Student: Which surface does the binder cover on this target, a DUF3297 family protein from Sphingomonadaceae?

The target sequence is MADKKPLPDRLSLDPRSPHFDNEVLQHGVGIRFNGKEKINVEEYCISEGWIRMAVGKSRDRHGNPMTIKMNGAVEPFYEGDEKGPGEDAEA

The starting nanobody is QVQLQESGGGLVQAGGSLRLSCAVSGIIFDDYYFYWYRQAPGKQRELVAIISTYGDTLYADSAKGRFTISRDNTKNTVYLQMDNLKPEDTAVYYCNALLLGGNYWGQGTQVTVSS

In silico complex, binder last:
């Protein structure tokens, strides 16, 4: 199995972002925010203490998804390799 | 439940074309980034293409100029158009829906390119 890099301070799903990192993302990354697992997170930053989440299907005037930034304690973790504990094709 | 169902794989002669489809249910399709990966026997899984929620695309060097990823948000379906296929494209191709905190994979579809 490929070795995993340390989880970065900031990570984005947007392939145009300077914080995009497919080597990290391909392993599945989970987010604990204020001690609770969160889904639908598009970007996080540990040192600044925030996550950015999608807000449904809304788009801004430039066609970008509407997101909100929530401040709090961010703890990313690898969900395991291909099928880490509690993560596979889950509902 | 979340389901990603790939289809469109099969046997094709070198130089031929295939279009893979990934039908998605159980998630809000518009919110997800979609990835195609492939894995040949004895090799590590490799990225082929990415499409963002905005429709921006990124391709691995091996796919550039030959493969096109697209999404149809009205049909909740992701596509991979593969043209000018080569024997080295032979692999199982996987559809992946990704957000941080949400990571879903299909079962894969076999693509076999004969010389």
């Amino acid at each position: 199995m490929a070795d995993k890099k340390p989880l970065p301070d900031r990570l984005s799903l947007d392939p145009r972002s300077p914080h995009f990192d497919n080597e990290v993302l391909q392993h599945g990354v989970g987010i604990r925010f204020n001690g609770k697992e969160k889904i639908n997170v598009e970007e996080y930053c540990i040192s600044e203490g925030w996550i950015r989440m999608a807000v449904g299907k809304s788009r801004d005037r430039h066609g970008n998804p509407m997101t909100i930034k929530m401040n709090g304690a961010v703890e990313p973790f690898y969900e395991g390799d291909e099928k880490g504990p509690g993560e596979d094709a889950e509902a | 439940q979340v389901q990603l169902q790939e289809s469109g794989g099969g046997l094709v002669q070198a130089g031929g074309s295939l279009r893979l489809s990934c039908a998605v249910s159980g998630i809000i399709f518009d919110d997800y980034y979609f990835y195609w990966y492939r894995q040949a026997p004895g090799k590590q899984r490799e990225l082929v293409a990415i499409i963002s929620t905005y429709g921006d695309t990124l391709y691995a060097d091996s796919a550039k100029g030959r493969f096109t990823i697209s999404r149809d948000n009205t049909k909740n379906t992701v596509y991979l158009q593969m043209d000018n296929l080569k024997p080295e494209d032979t692999a199982v191709y996987y559809c992946n829906a990704l957000l941080l905190g949400g990571n879903y994979w299909g079962q894969g579809t076999q693509v076999t390119v004969s010389s």

Tutor: It covers a mixture of strands, loops and helix. The strands include target V29 to I31 and V41 to Y44, the loops include L13 to R16 and G56 to P65, and N22 and L25 lie in a helix. Numbering runs sequentially along each chain, with no antibody scheme. All structures and binding effects here are model predictions, not experimental findings. We compare each mutant with the parent, meaning the best design so far.

Student: What does Y33F do in the binder's CDR1?

Tutor: By the model, it is about as likely to bind as the parent. The mutation removes a hydroxyl and keeps the ring, but neither design has a reliable placement on the target, so there are no contacts to compare. Y33 stays.

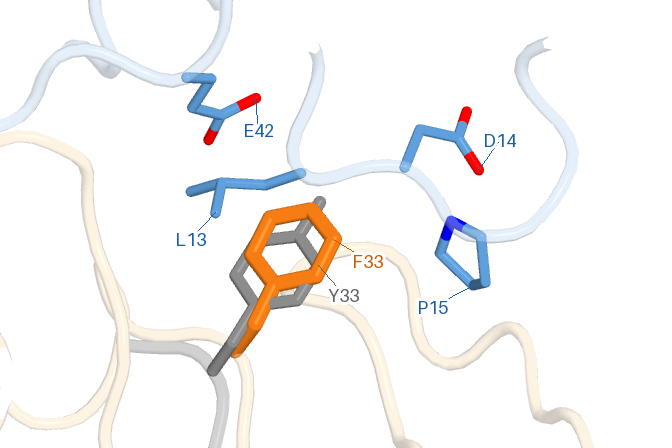
Close-up of Y33F near target L13, D14, P15 and E42, with the old side chain gray, the new one orange and target residues blue. Here and below, any dashes link polar atoms that lie close in one sampled model; the discussion ignores those that don't recur across predictions.

Student: And L58A, in CDR2?

Tutor: The predicted chance of binding hardly moves. Alanine removes most of a hydrophobic side chain, but the pose is uncertain with either residue, so we learn little about what the leucine does. We keep L58.

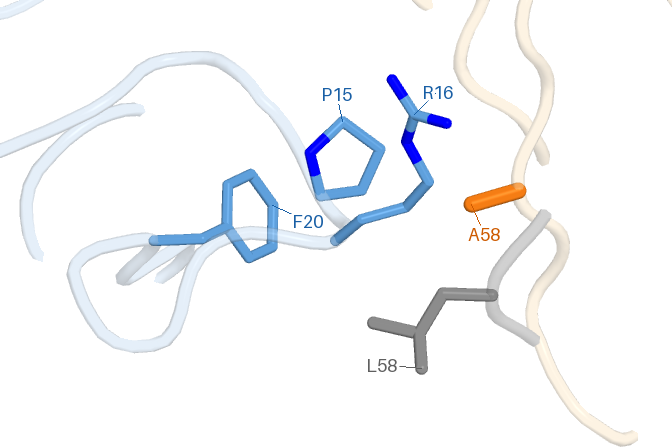
Close-up of L58A with target P15, R16 and F20.

Student: How does I50M, also in CDR2, compare?

Tutor: It comes out level with the parent in the model. The flexible methionine rests against target P15, a reasonable nonpolar pairing, whereas the parent has no dependable pose. That contact brings no clear advantage, and I50 remains.

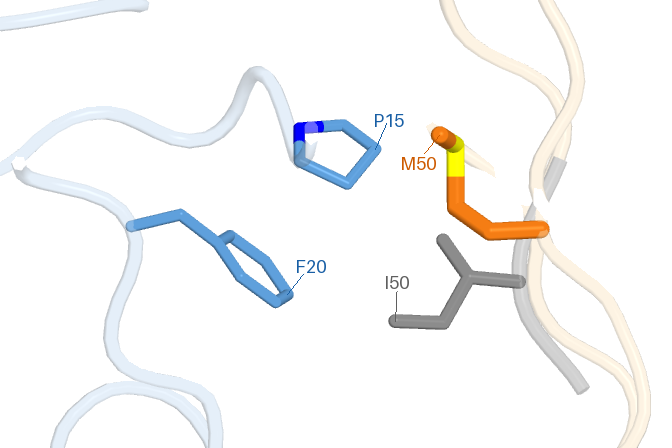
Close-up of I50M with target P15 and F20.

Student: What about T53Y in the same loop?

Tutor: Binding is predicted to be no more or less likely. The threonine's partners are uncertain, while the longer tyrosine hydrogen-bonds to target E42 and lies against E42, N64 and P65. Plausible contacts alone do not make a better design, and the parent keeps T53.

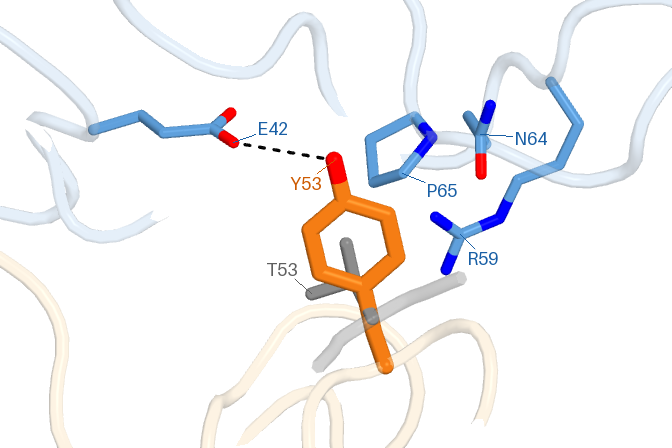
Close-up of T53Y with target E42, R59, N64 and P65.

Student: What happens with L99G, in CDR3?

Tutor: The model makes this mutant less likely to bind. Neither version settles convincingly on the target, so contacts cannot explain the drop. Glycine removes a hydrophobic side chain and loosens the backbone, and either could matter. L99 stays.

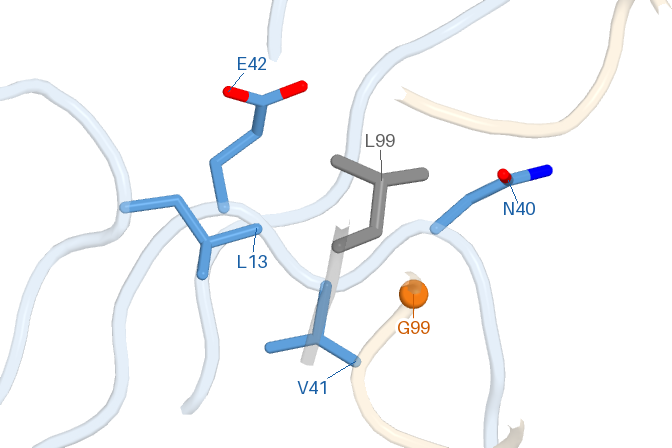
Close-up of L99G with target L13, N40, V41 and E42.

Student: And D31N, in CDR1?

Tutor: This one is more likely to bind, by the model, and becomes the parent. The aspartate design has no trustworthy pose, but the asparagine sits against target A54 and hydrogen-bonds to the backbone of G56. An amide is about the size of the carboxylate it replaces, yet it is neutral and can donate a hydrogen bond. That probably suits a spot offering a methyl group and backbone atoms.

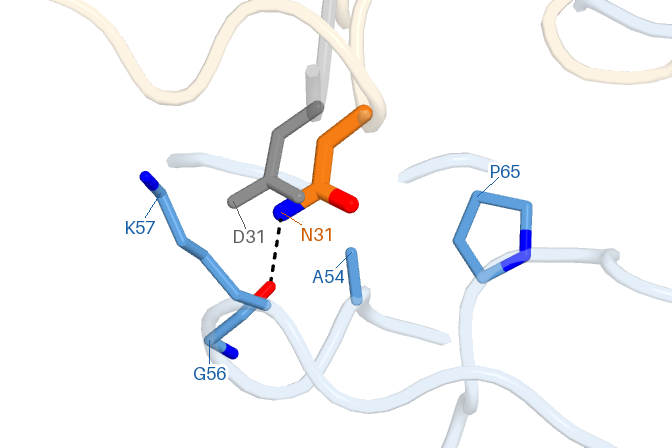
Close-up of D31N with target A54, G56, K57 and P65.

Student: With N31 in place, what does L99Y do?

Tutor: It lowers the predicted likelihood of binding. In the parent, binder L99 nestles against target L13 and N40, and with tyrosine the pose becomes unreliable. Since glycine also does worse, I infer that this spot wants a nonpolar side chain of moderate size. We keep the leucine.

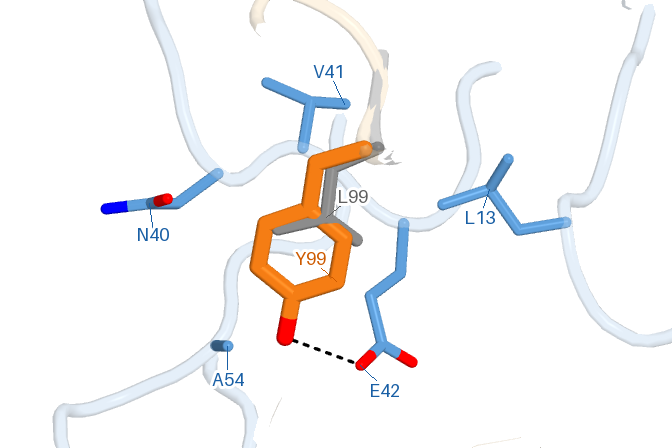
Close-up of L99Y with target L13, N40, V41, E42 and A54.

Student: How does Y32D fare in CDR1?

Tutor: Binding becomes less likely in the model, so Y32 stays. The tyrosine only grazes target N40, yet the aspartate mutant has no well-defined placement. So faint a contact hardly explains that. The ring may support the binder's own loops, or added negative charge may be unwelcome near an acidic target.

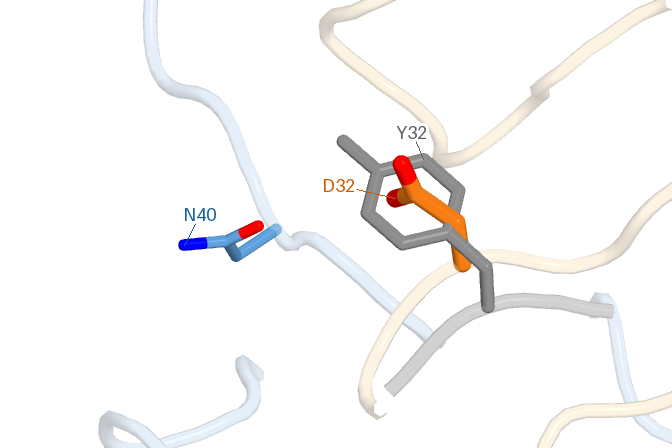
Close-up of Y32D with target N40.

Student: What about Y33T, next door?

Tutor: It is less likely to bind than the parent, by the model. Binder Y33 spreads across target L13, D14 and P15, and with threonine no clear pose remains. A short, branched side chain presumably cannot cover that stretch as a flat ring can, which also fits the tolerance of phenylalanine earlier. Y33 is retained.

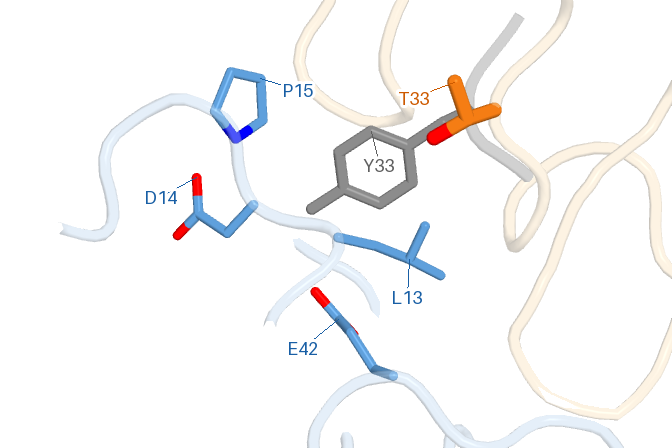
Close-up of Y33T with target L13, D14, P15 and E42.

Student: What does D56Q do in CDR2?

Tutor: The prediction is essentially unchanged. Binder D56 lies against target R16 and forms a salt bridge with it, while glutamine stays against R16 and makes a hydrogen bond instead. Binder Y33 also picks up contact with target E42. The negative charge appears dispensable, but with no clear gain the parent keeps D56.

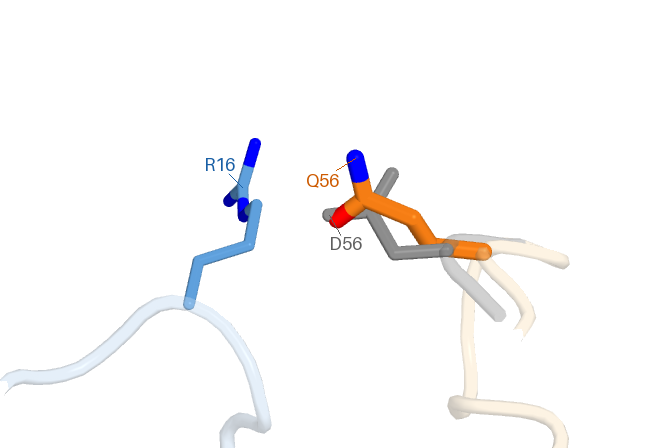
Close-up of D56Q with target R16.

Student: And L99I, back in CDR3?

Tutor: The model finds it about equally likely to bind. Isoleucine touches target L13 and N40 just as leucine does, although binder L100 loses contact with target Y44. This fits the idea that position 99 needs a medium aliphatic side chain, with some freedom in its branching. L99 remains.

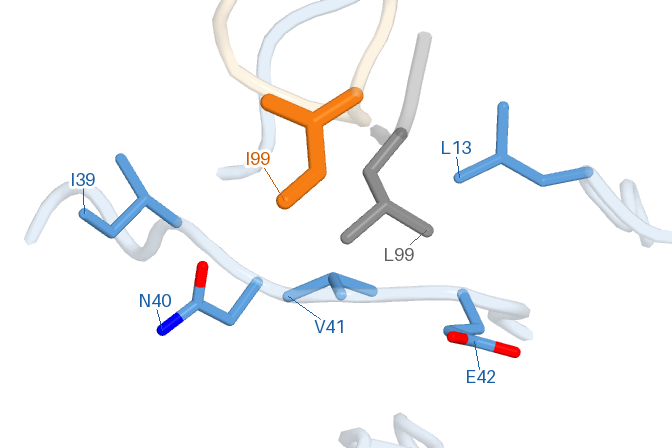
Close-up of L99I with target L13, I39, N40, V41 and E42.

Student: How about G102S, further along CDR3?

Tutor: The mutant is more likely to bind, by the model, and is carried forward alongside D31N. The glycine just brushes target E79, and the serine brushes I39, N40 and E79. Elsewhere, binder Y33 gains contact with target E42, while binder L98 loses target L25. These small shifts do not clearly explain the gain. Serine may steady the loop by restricting its backbone.

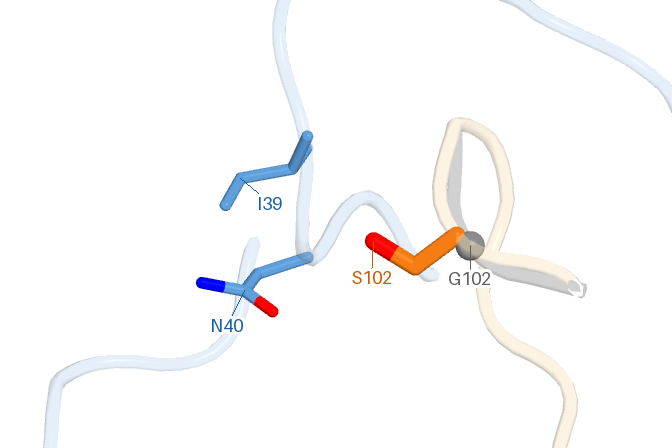
Close-up of G102S with target I39 and N40.

Student: What does the neighboring G101S do?

Tutor: It makes binding less likely, according to the model. Binder G101 forms a backbone-to-backbone hydrogen bond with target V29. Serine keeps it, adds hydrogen bonds to the backbone of target I31 and K38, and touches E37 and I39, while binder L100 loses target E43. The added contacts do not account for a decline. Perhaps a side chain crowds this close backbone approach or strains the loop. G101 stays.

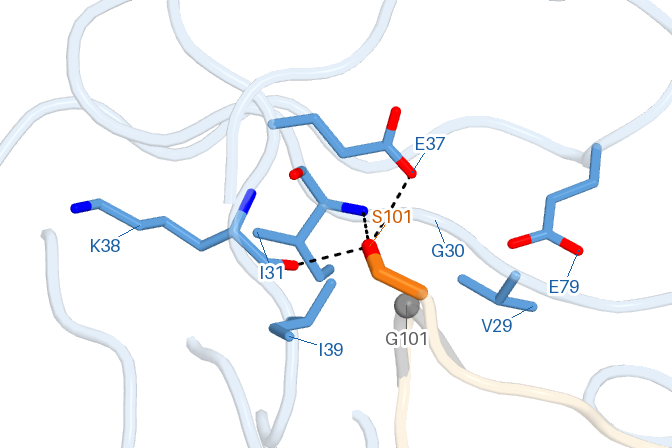
Close-up of G101S with target V29, G30, I31, E37, K38, I39 and E79.

Student: What happens with D56Y in CDR2?

Tutor: The model rates it far more likely to bind, and it becomes the parent. The aspartate's salt bridge with target R16 gives way to a ring lying against both P15 and R16. Binder Y35 gains a hydrogen bond to target N22, while binder Y37 and L100 lose target Q26 and E43, respectively. Aromatic rings pair well with proline and arginine. Since glutamine contacts only R16 and changes little, the broader coverage probably matters more than charge.

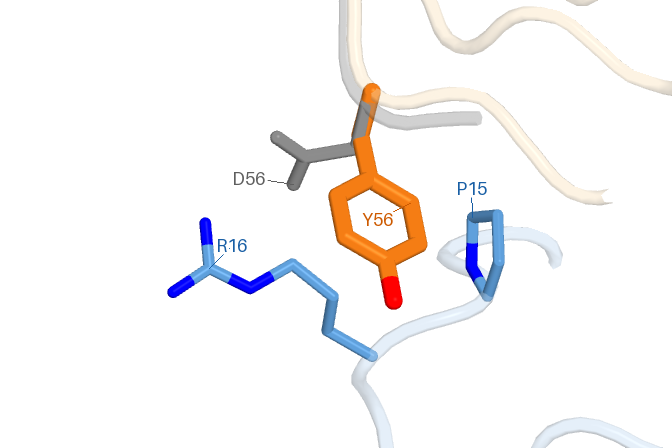
Close-up of D56Y with target P15 and R16.

Student: And S52L, in the same loop?

Tutor: Predicted binding becomes much less likely. Binder S52 fits against target P15, whereas the larger leucine only skims D14 and P15. Binder Y33 loses target P15, and binder T53 loses target P65. Binder Y35 trades its hydrogen bond with target N22 for one to the L13 backbone, and binder Y37 takes up N22. The leucine seems too bulky for this spot and shifts the interface. We keep S52.

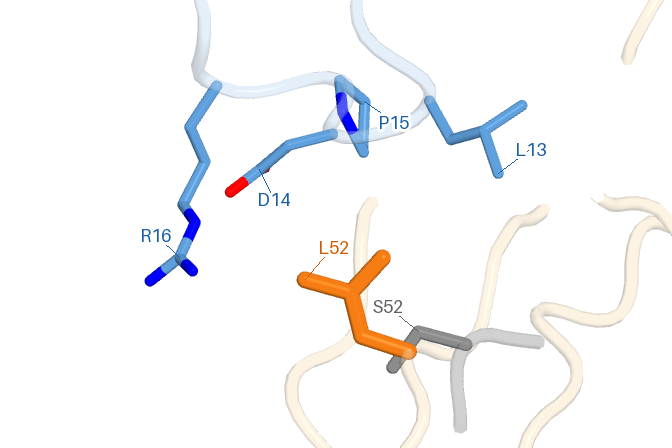
Close-up of S52L with target L13, D14, P15 and R16.

Student: What about Y33R in CDR1?

Tutor: By the model, this mutant is far less likely to bind. In this parent, Y33 covers target L13, D14, P15 and E42 and hydrogen-bonds to E42. Arginine retains only L13, touching it and bonding to its backbone, with no salt bridge to either acid. Binder L58 gains contact with target F20, and binder S102 a hydrogen bond to target N40, but these do not compensate. As with threonine, losing the ring is the likely cost, so Y33 stays.

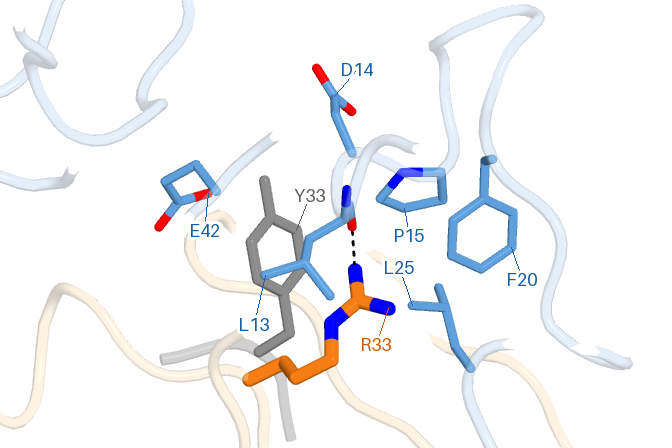
Close-up of Y33R with target L13, D14, P15, F20, L25 and E42.

Student: How does G55L fare in CDR2?

Tutor: The modelled likelihood of binding falls sharply. Neither residue holds a steady contact with the target, but neighboring binder Y54 leaves target D14, losing its hydrogen bond there, and instead bonds to E42 and touches P65. Binder Y35 loses its bond to target N22, while binder Y37 regains target Q26. Glycine may permit a turn that leucine cannot adopt, positioning the tyrosines on either side. G55 is kept.

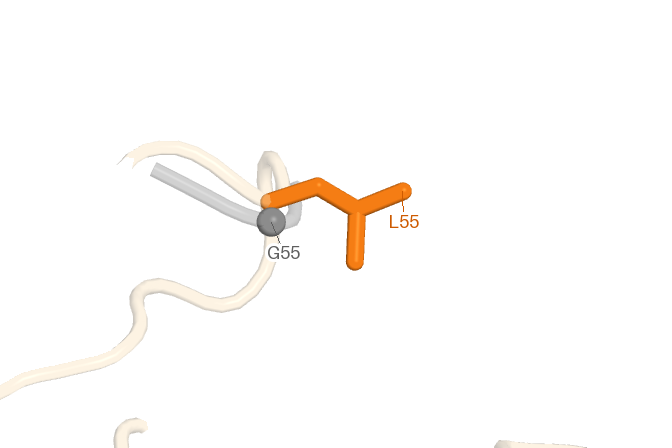
Close-up of G55L, with no target residue near enough to be drawn.

Student: And I28K, in CDR1?

Tutor: It is less likely to bind in the model, so I28 stays. The isoleucine leans on target G56 and K57, while lysine finds no lasting partner. Binder D30 loses its salt bridge with target R59, and binder Y35 its bond to target N22. Binder T53 gains a backbone hydrogen bond to R59, and binder L100 touches target E43. A positive charge near target K57 and R59 may be repelled, on top of the lost nonpolar contact.

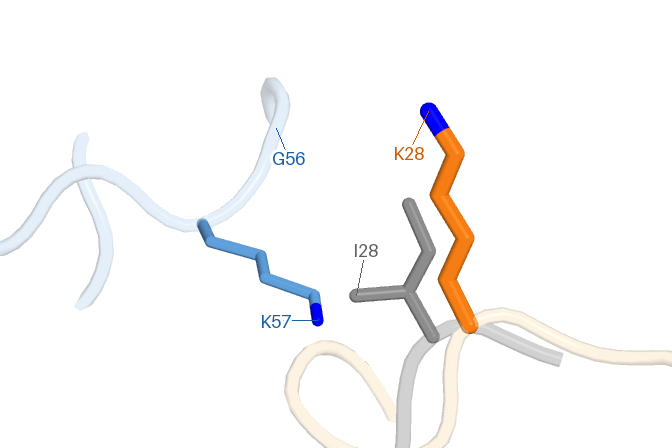
Close-up of I28K with target G56 and K57.

Student: Which design is best overall?

Tutor: It is D31N+D56Y+G102S. By the model, it is far more likely to bind than the starting nanobody, and its predicted interface is confident.

Its sequence is QVQLQESGGGLVQAGGSLRLSCAVSGIIFDNYYFYWYRQAPGKQRELVAIISTYGYTLYADSAKGRFTISRDNTKNTVYLQMDNLKPEDTAVYYCNALLLGSNYWGQGTQVTVSS

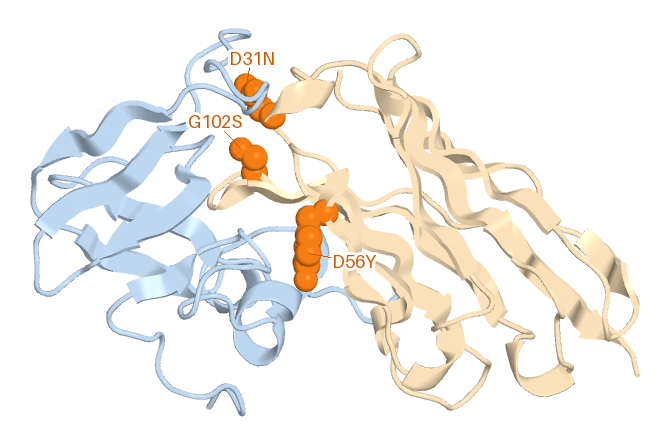
The whole final complex, with the target pale blue, the binder pale orange and the side chains that differ from the start as orange spheres.

Student: So what does this target want from a binder?

Tutor: The predictions favor aromatic rings over the target loop from L13 to R16. Binder Y33 covers L13 to P15 and reaches E42, Y54 bonds to D14, and Y56 lies against P15 and R16. A small residue at 52 and glycine at 55 appear to let those rings sit properly, while binder Y35 bonds to target N22.

In CDR3, they favor aliphatic side chains around target L13, supplied by L98, a leucine or isoleucine at 99, and L100. Binder L100 also contacts target V29, I31, V41 and Y44 and pairs its backbone with N40 and V41, though no mutation tests it directly. Glycine is preferred at 101, against the target V29 backbone, and serine at 102.

Along the target stretch from A54 to R59, they favor nonpolar I28 and a neutral amide at 31, with binder D30 pairing with target R59. They disfavor leucine's bulk at 52 or 55, serine at 101, glycine or tyrosine at 99, aspartate at 32, lysine at 28, and giving up the ring at 33.